# Antibody substitutions against a halobacterial PRC-barrel protein

The target is a PRC-barrel domain containing protein from Halobacteria.

Target sequence: MPRDFMAEDRGKDVLTADGNMVGTIEDIKGSNAHVKPESSLNQSIRSKLGWTSDSEDVYELNHSEVSQISDDEVHIKRNP

Starting antibody Fv, numbered sequentially along its heavy (H:) and light (L:) chains: VH: EVTLKESGPALVKPTQTLTLTCTFSGFSLTEDGVYAGWIRQPPGKALEWLANIYLDNQKRYNPSLKNRLTISKDTSKNQVVLTMTNMDPVDTATYYCARIYDGRMDVWGQGTMVTVSS VL: DIQMTQSPSSLSASVGDRVTITCLASEDIFRQLAWYQQKPGKAPKLLIYAAKNLQSGVPSRFSGSGSGTDYTLTISSLQPEDFATYYCQQKYGGIRTFGGGTKVEIK

Folding the sequences together gives this model.
Amino acid sequence: MPRDFMAEDRGKDVLTADGNMVGTIEDIKGSNAHVKPESSLNQSIRSKLGWTSDSEDVYELNHSEVSQISDDEVHIKRNP
Amino acid sequence: EVTLKESGPALVKPTQTLTLTCTFSGFSLTEDGVYAGWIRQPPGKALEWLANIYLDNQKRYNPSLKNRLTISKDTSKNQVVLTMTNMDPVDTATYYCARIYDGRMDVWGQGTMVTVSS
Amino acid sequence: DIQMTQSPSSLSASVGDRVTITCLASEDIFRQLAWYQQKPGKAPKLLIYAAKNLQSGVPSRFSGSGSGTDYTLTISSLQPEDFATYYCQQKYGGIRTFGGGTKVEIK
């Protein structure tokens, strides 16, 4: 289990375990992170994360979708 | 042992397009968790980040140079390519490629000097 | 865009001195800062990542600290091989910005 999100995770890149760029941590709210998605983010990944509304600039990343929080990056599970 | 080597022209005329190639050895660009970037350094000046390319070909560019830069990769040749349009004498620099692991530029090429003059 | 102000631009020091180099970010970068060492004619070498973590193979006399906008690289006892130029790099938000560099010269 990865550690809980912390305020110092703000601004980290979020990548899939494969190394696909997902977005950037904008803020930490409770047990979840708020992520600004990469503008060219794959629609399959968007759909699996529930990030399908074009009216939103920031989306919620649930801690359960995370595989690793390193000192420099956040990695999400291979098939979220 | 992982090594990176930059290749391309040493001399470019103003307005021409620069194309640089970074070749990885001892490591495959298809391996998970690793991506690549380009950095330059004018003689006697600071380092300047140019671009990153991620495993799925997503890209990030230095905002001040975004309109002039294209980064791409050819995984079959284990290469990353940087193209920079409309070269000017102020673009004279040593150009480096780097491997990025977990957000860290942990391996750098030796650099290649590109001079822009008529 | 986040600006990085690195100081001093140069310093002279003797072997054995404690050396301190600072980087100031224009906004909070949440410890997303690395330090690089560059010797003349060579590519940069990573020393410190995430503000305080020592990269594998880097001597323990190097240390990093800081948070918010203020970050410091310290060399506790300068060695002959440490005369080089040092750069900080921020990576907050996926855009990377280097500081202007600090040239550490022998006194």

Every structure and outcome here is a computed prediction, and none comes from a binding experiment.

## Trial 1

What does L:p.Phe30His do in CDR-L1?

Result: It is predicted to be severely damaging. L:Phe30 rests against target Glu8 and Arg10, whereas the histidine variant cannot be placed reliably on the target. This patch may need a larger, more hydrophobic ring.

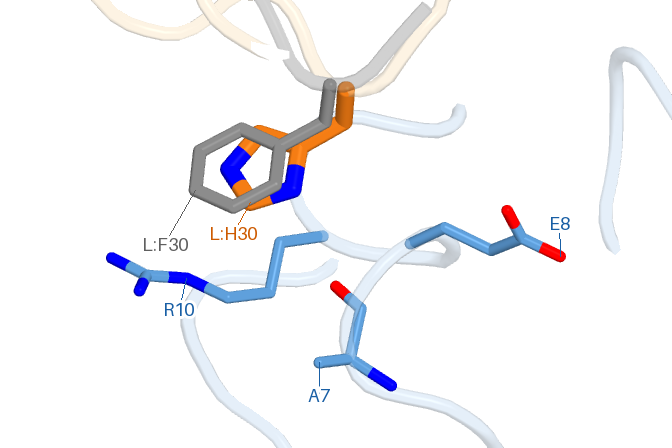
L:p.Phe30His overlaid on the parent's pose near target Glu8 and Arg10, with the old side chain gray, the new one orange and target residues blue. In every panel, a dashed line is a polar contact in that particular model; the text goes by what most predictions agree on, which may be fewer bonds.

## Trial 2

How does H:p.Gln58Asn + L:p.Tyr92Leu fare, in CDR-H2 and CDR-L3?

Result: The pair is predicted to be tolerated without benefit, so the parent stays. H:Asn58 keeps the hydrogen bond to target Met21's backbone but loses the packing, while H:Arg60 gains a bond to that backbone. L:Leu92 retains tyrosine's contact with target Gly11 but gives up Arg10.

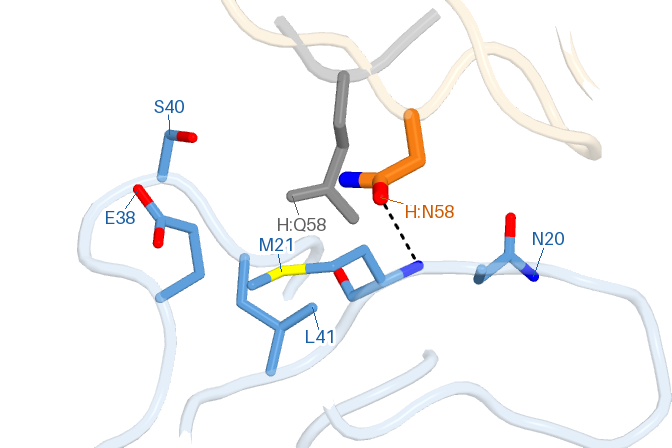
H:p.Gln58Asn beside target Asn20 and Met21.

## Trial 3

What about L:p.Tyr92Ser alone?

Result: The prediction is strongly damaging. The parent's ring lies against target Arg10 and Gly11, and with serine no dependable binding arrangement emerges. A polar group close to the backbone may suit this site poorly.

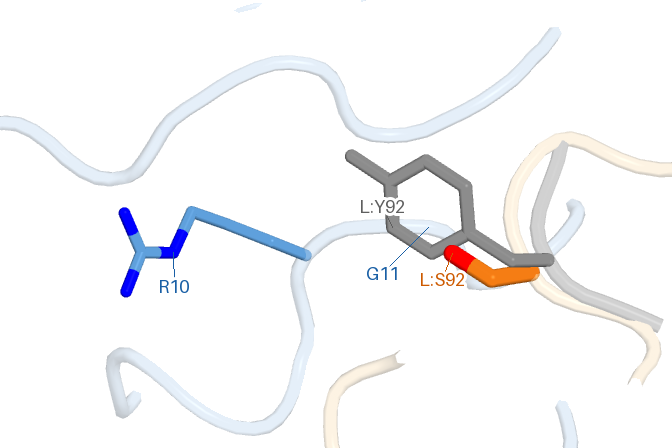
L:p.Tyr92Ser near target Arg10 and Gly11.

## Trial 4

How does the longer side chain of L:p.Tyr92Gln compare with the parent?

Result: It is predicted to be damaging, though less so than serine. Tyrosine's contacts with target Arg10 and Gly11 again give way to an uncertain complex. Length apparently cannot make a polar, nonaromatic residue an adequate replacement.

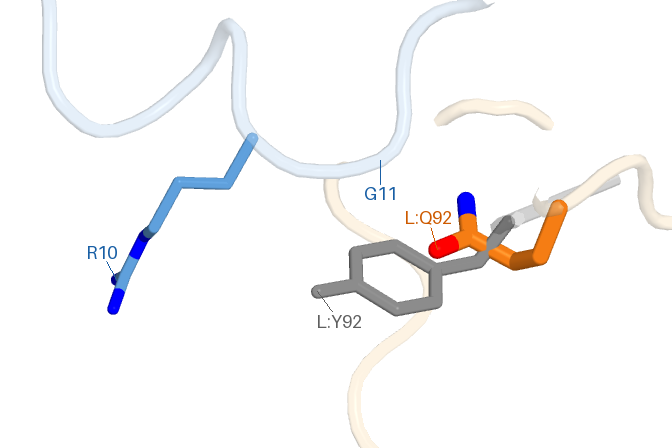
L:p.Tyr92Gln near target Arg10 and Gly11.

## Trial 5

What follows from H:p.Arg104Asn in CDR-H3?

Result: A severely damaging effect is predicted. H:Arg104 only grazes target Asp72, so direct contacts do not explain why the variant lacks a reliable placement. Arginine may support the loop or complement the acidic surface.

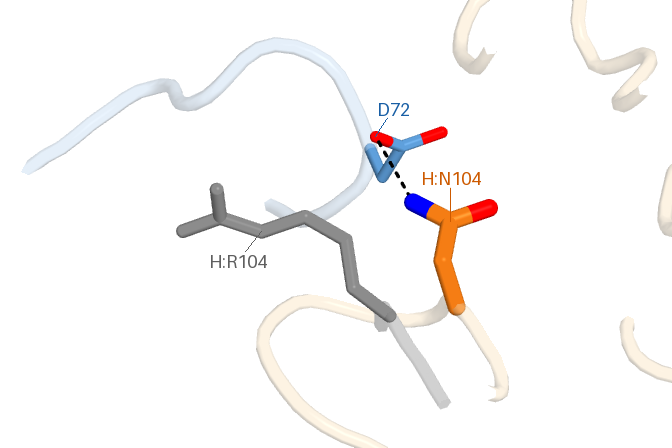
H:p.Arg104Asn near target Asp72.

## Trial 6

In the same loop, what does H:p.Asp102His do?

Result: It is predicted to be highly damaging. H:Asp102 hydrogen-bonds to target Ser70 despite lying near the negative Glu73, and histidine leaves the binding geometry unresolved. That bond, or aspartate's compact shape, may matter more than relieving repulsion.

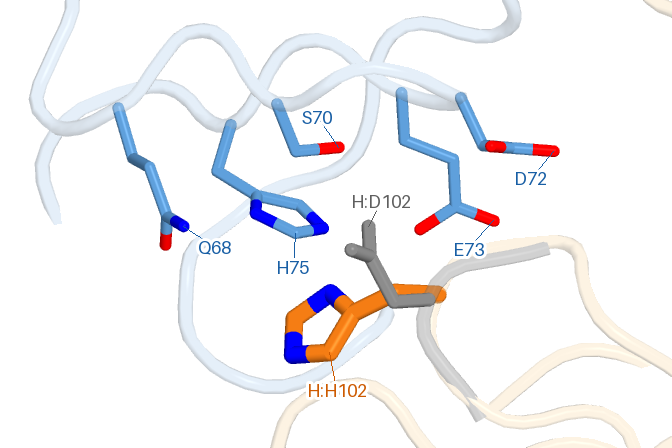
H:p.Asp102His overlaid on the parent's pose near target Ser70, Glu73 and His75.

## Trial 7

What happens with H:p.Tyr54Gln + L:p.Lys91Arg, in CDR-H2 and CDR-L3?

Result: Together they are predicted to be strongly damaging. In the parent, H:Tyr54 covers the target's hydrophobic Leu15 and Met21, and L:Lys91 hydrogen-bonds to target Asp72's backbone. The variant yields no trustworthy complex, and neither substitution can be blamed separately.

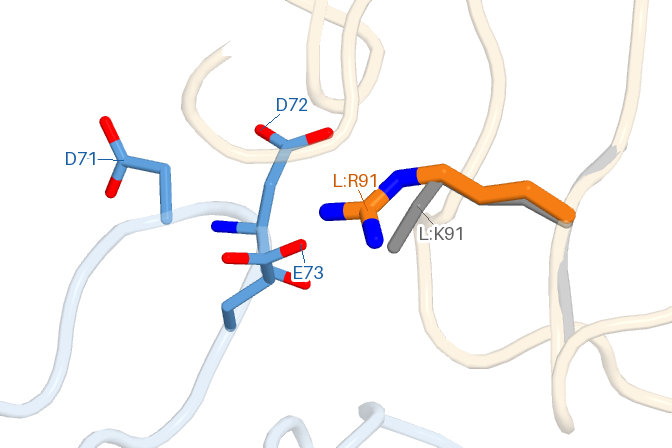
L:p.Lys91Arg overlaid on the parent's pose near target Asp71, Asp72 and Glu73.

## Trial 8

How does CDR-L2 respond to the positive charge of L:p.Ala50Lys?

Result: The substitution is predicted to be very damaging. L:Ala50 sits against target Asp71, but the lysine variant finds no convincing fit. Limited room may outweigh the attraction between opposite charges.

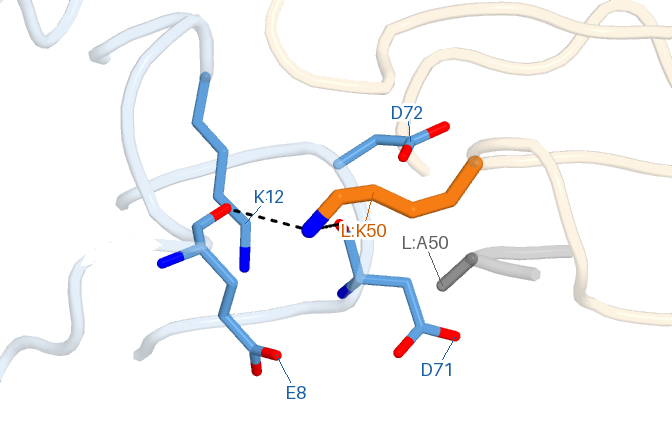
L:p.Ala50Lys near target Lys12, Asp71 and Asp72.

## Trial 9

What if H:p.Leu55Gly + L:p.Tyr92Gly removes side chains from CDR-H2 and CDR-L3?

Result: This is predicted to be tolerated, with no gain, and the parent is retained. H:Leu55's packing on target Asp18 and Gly19 and its backbone bond to Gly19 dwindle to glancing contact. L:Gly92 leaves target Arg10 and Gly11 and merely brushes Asp13, to which the L:Gly93 backbone gains a hydrogen bond.

Glycine's flexibility may permit a compensation unavailable to serine or glutamine, although the pairing leaves this uncertain.

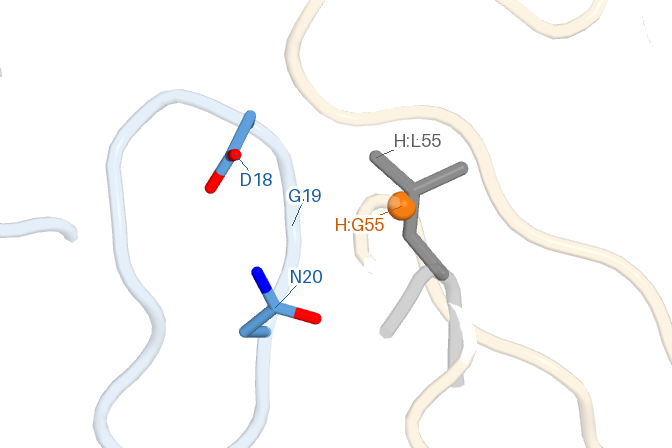
H:p.Leu55Gly beside target Asp18, Gly19 and Asn20.

## Trial 10

Within CDR-L3, what comes of L:p.Lys91Ser + L:p.Gly93Tyr?

Result: The predicted effect is severely damaging. L:Lys91 and L:Gly93 hydrogen-bond to the target backbone at Asp72 and Gly11, respectively, while the variant's placement is uncertain. Losing lysine, crowding glycine's close approach, or both could be responsible.

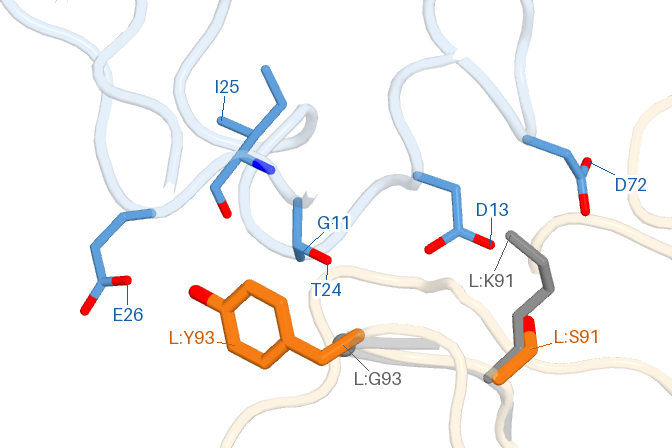
L:p.Lys91Ser + L:p.Gly93Tyr overlaid on the parent's pose near target Gly11, Asp13 and Asp72.

## Trial 11

What does the added ring of H:p.Gly33Phe do in CDR-H1?

Result: It is predicted to be advantageous, and this variant becomes the parent. Glycine scarcely reaches target Ala17, Asp18 and Gly19, whereas phenylalanine packs against His75. H:Asp102 also gains a hydrogen bond to target His75, while L:Asn53 loses its bond to target Asp71. The ring plausibly fills unused space against this strand.

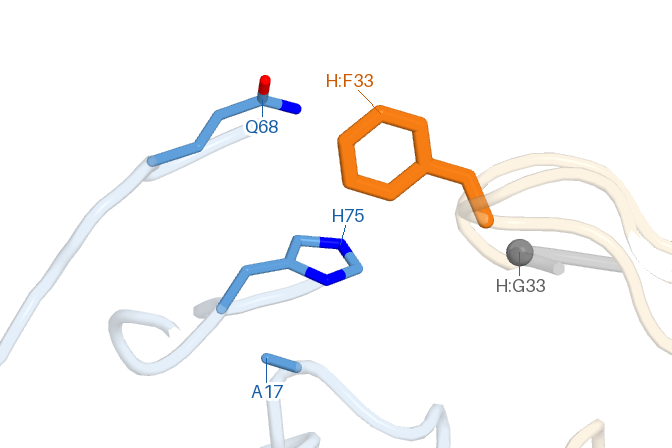
H:p.Gly33Phe near target Ala17, Gln68 and His75.

## Trial 12

How does H:p.Arg60Ile + L:p.Tyr49Ser fare, in CDR-H2 and the light framework?

Result: Predicted to be advantageous, the pair is carried forward. H:Ile60 gives up arginine's salt bridge to target Glu38 but packs against both Glu38 and Met21. L:Ser49 loses tyrosine's contact with target Asp71 and only skims Asp72.

Elsewhere, H:Phe33 reaches target Gln68, and H:Asp56 trades packing on target Asn20 for backbone hydrogen bonds to Asp18 and Asn20. Hydrophobic contact with methionine may help, but neither substitution is tested alone.

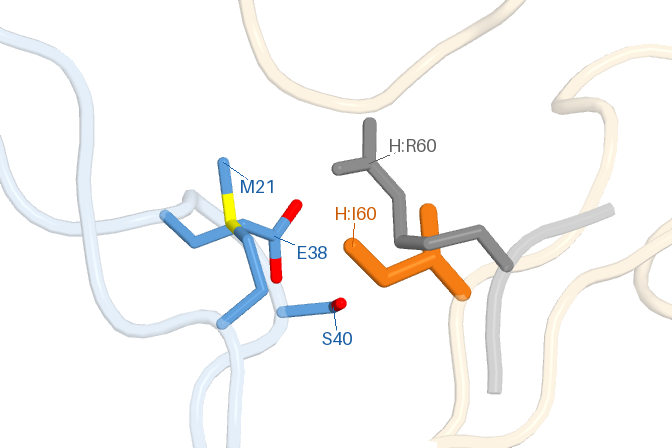
H:p.Arg60Ile near target Met21 and Glu38.

## Trial 13

Back in CDR-L1, what does L:p.Phe30Tyr change?

Result: It is predicted to be tolerated, leaving the parent in place. Either ring lies against target Arg10 and Gly11. Taken with histidine's outcome, this suggests that the six-membered ring matters and the hydroxyl adds little.

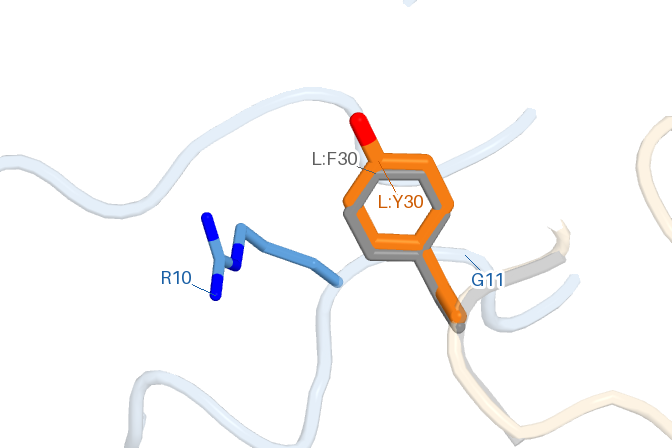
L:p.Phe30Tyr beside target Arg10 and Gly11.

## Trial 14

What is the effect of H:p.Asp56Ile in CDR-H2?

Result: The prediction is neutral, so the parent stays. Isoleucine still touches target Asp18 and removes the charge repulsion there. However, this position's backbone bonds to target Asp18 and Asn20 disappear, as does H:Gln58's to Asn20, perhaps cancelling the benefit.

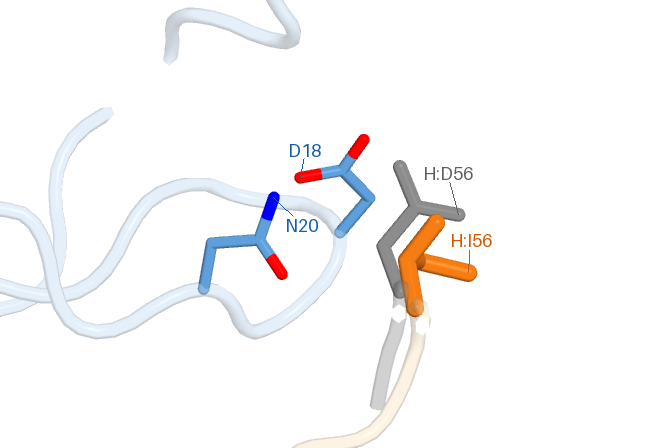
H:p.Asp56Ile near target Asp18 and Asn20.

## Trial 15

And what of H:p.Asp56Ser at the same position?

Result: Serine is predicted to be advantageous and joins the parent. It removes the repulsion, keeps the backbone bond to target Asp18, nestles against Asp18, Gly19 and Asn20, and hydrogen-bonds to Asn20 and the Gly19 backbone.

A small, neutral hydrogen-bonding residue seems to suit this loop. That apparently outweighs the loss of H:Phe33's contact with target Gln68, H:Leu55's with Asp18, and H:Gln58's backbone bond to Asn20.

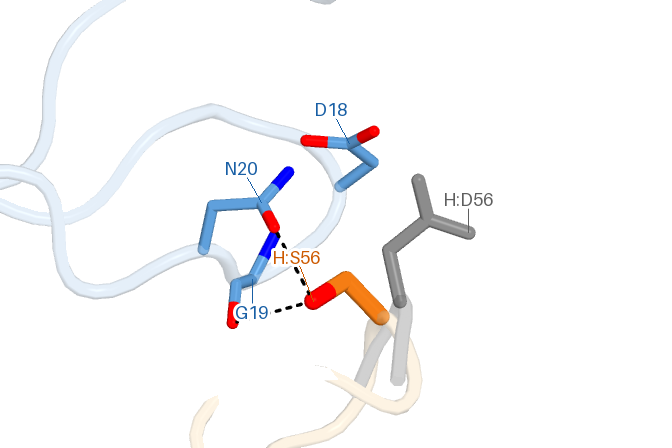
H:p.Asp56Ser beside target Asp18, Gly19 and Asn20.

## Trial 16

Next door, how does H:p.Leu55Asn fare?

Result: It is predicted to be tolerated but is not adopted. Leucine rests on target Gly19, whereas asparagine hardly meets Asp18 or Gly19, and L:Lys91 loses a salt bridge to target Asp13. As the earlier glycine variant also suggests, this leucine seems dispensable.

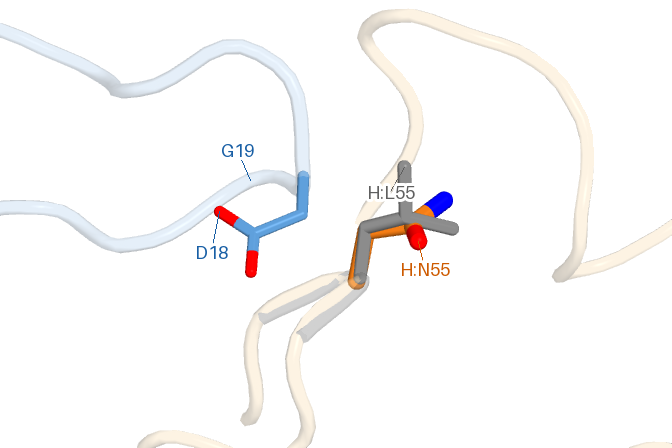
H:p.Leu55Asn near target Asp18 and Gly19.

## What does this target want from a binder?

The best design carries H:p.Gly33Phe + H:p.Asp56Ser + H:p.Arg60Ile + L:p.Tyr49Ser. It is predicted to be far better than the start, with a confidently modelled interface.

Its sequence: VH: EVTLKESGPALVKPTQTLTLTCTFSGFSLTEDFVYAGWIRQPPGKALEWLANIYLSNQKIYNPSLKNRLTISKDTSKNQVVLTMTNMDPVDTATYYCARIYDGRMDVWGQGTMVTVSS VL: DIQMTQSPSSLSASVGDRVTITCLASEDIFRQLAWYQQKPGKAPKLLISAAKNLQSGVPSRFSGSGSGTDYTLTISSLQPEDFATYYCQQKYGGIRTFGGGTKVEIK

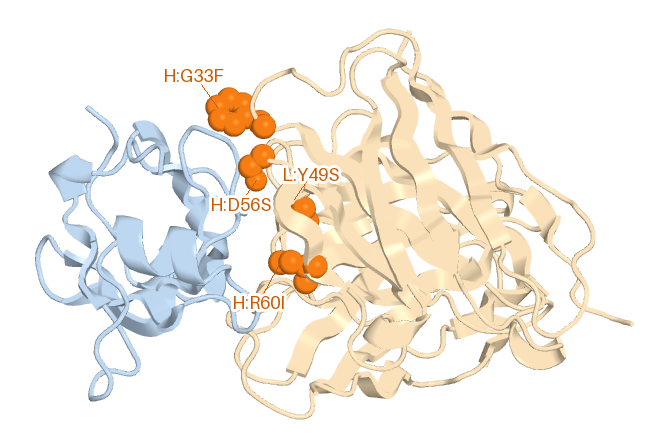
The final complex, with the target pale blue, the binder pale orange and side chains that differ from the start as orange spheres.

On the heavy chain, the predictions favor an aromatic H:Phe33 against target His75 and a small, neutral, polar H:Ser56 at the Asp18–Asn20 loop. H:Tyr54 and H:Ile60 offer hydrophobic surface to target Met21, though each is tested only in a pair. H:Asp102 hydrogen-bonds to target Ser70 and His75, while H:Tyr35 and the H:Gly103 backbone engage Glu73.

On the light chain, they favor phenylalanine or tyrosine at L:30 and a small L:Ala50. They also support keeping the positive L:Lys91, by target Asp13 and Asp72, together with L:Gly93.

Positions H:55 and H:58 appear more forgiving. The predictions argue against histidine at L:30 or H:102, lysine at L:50, serine or glutamine at L:92, and asparagine in place of H:Arg104. Even on this acidic target, local fit seems a better guide than charge alone.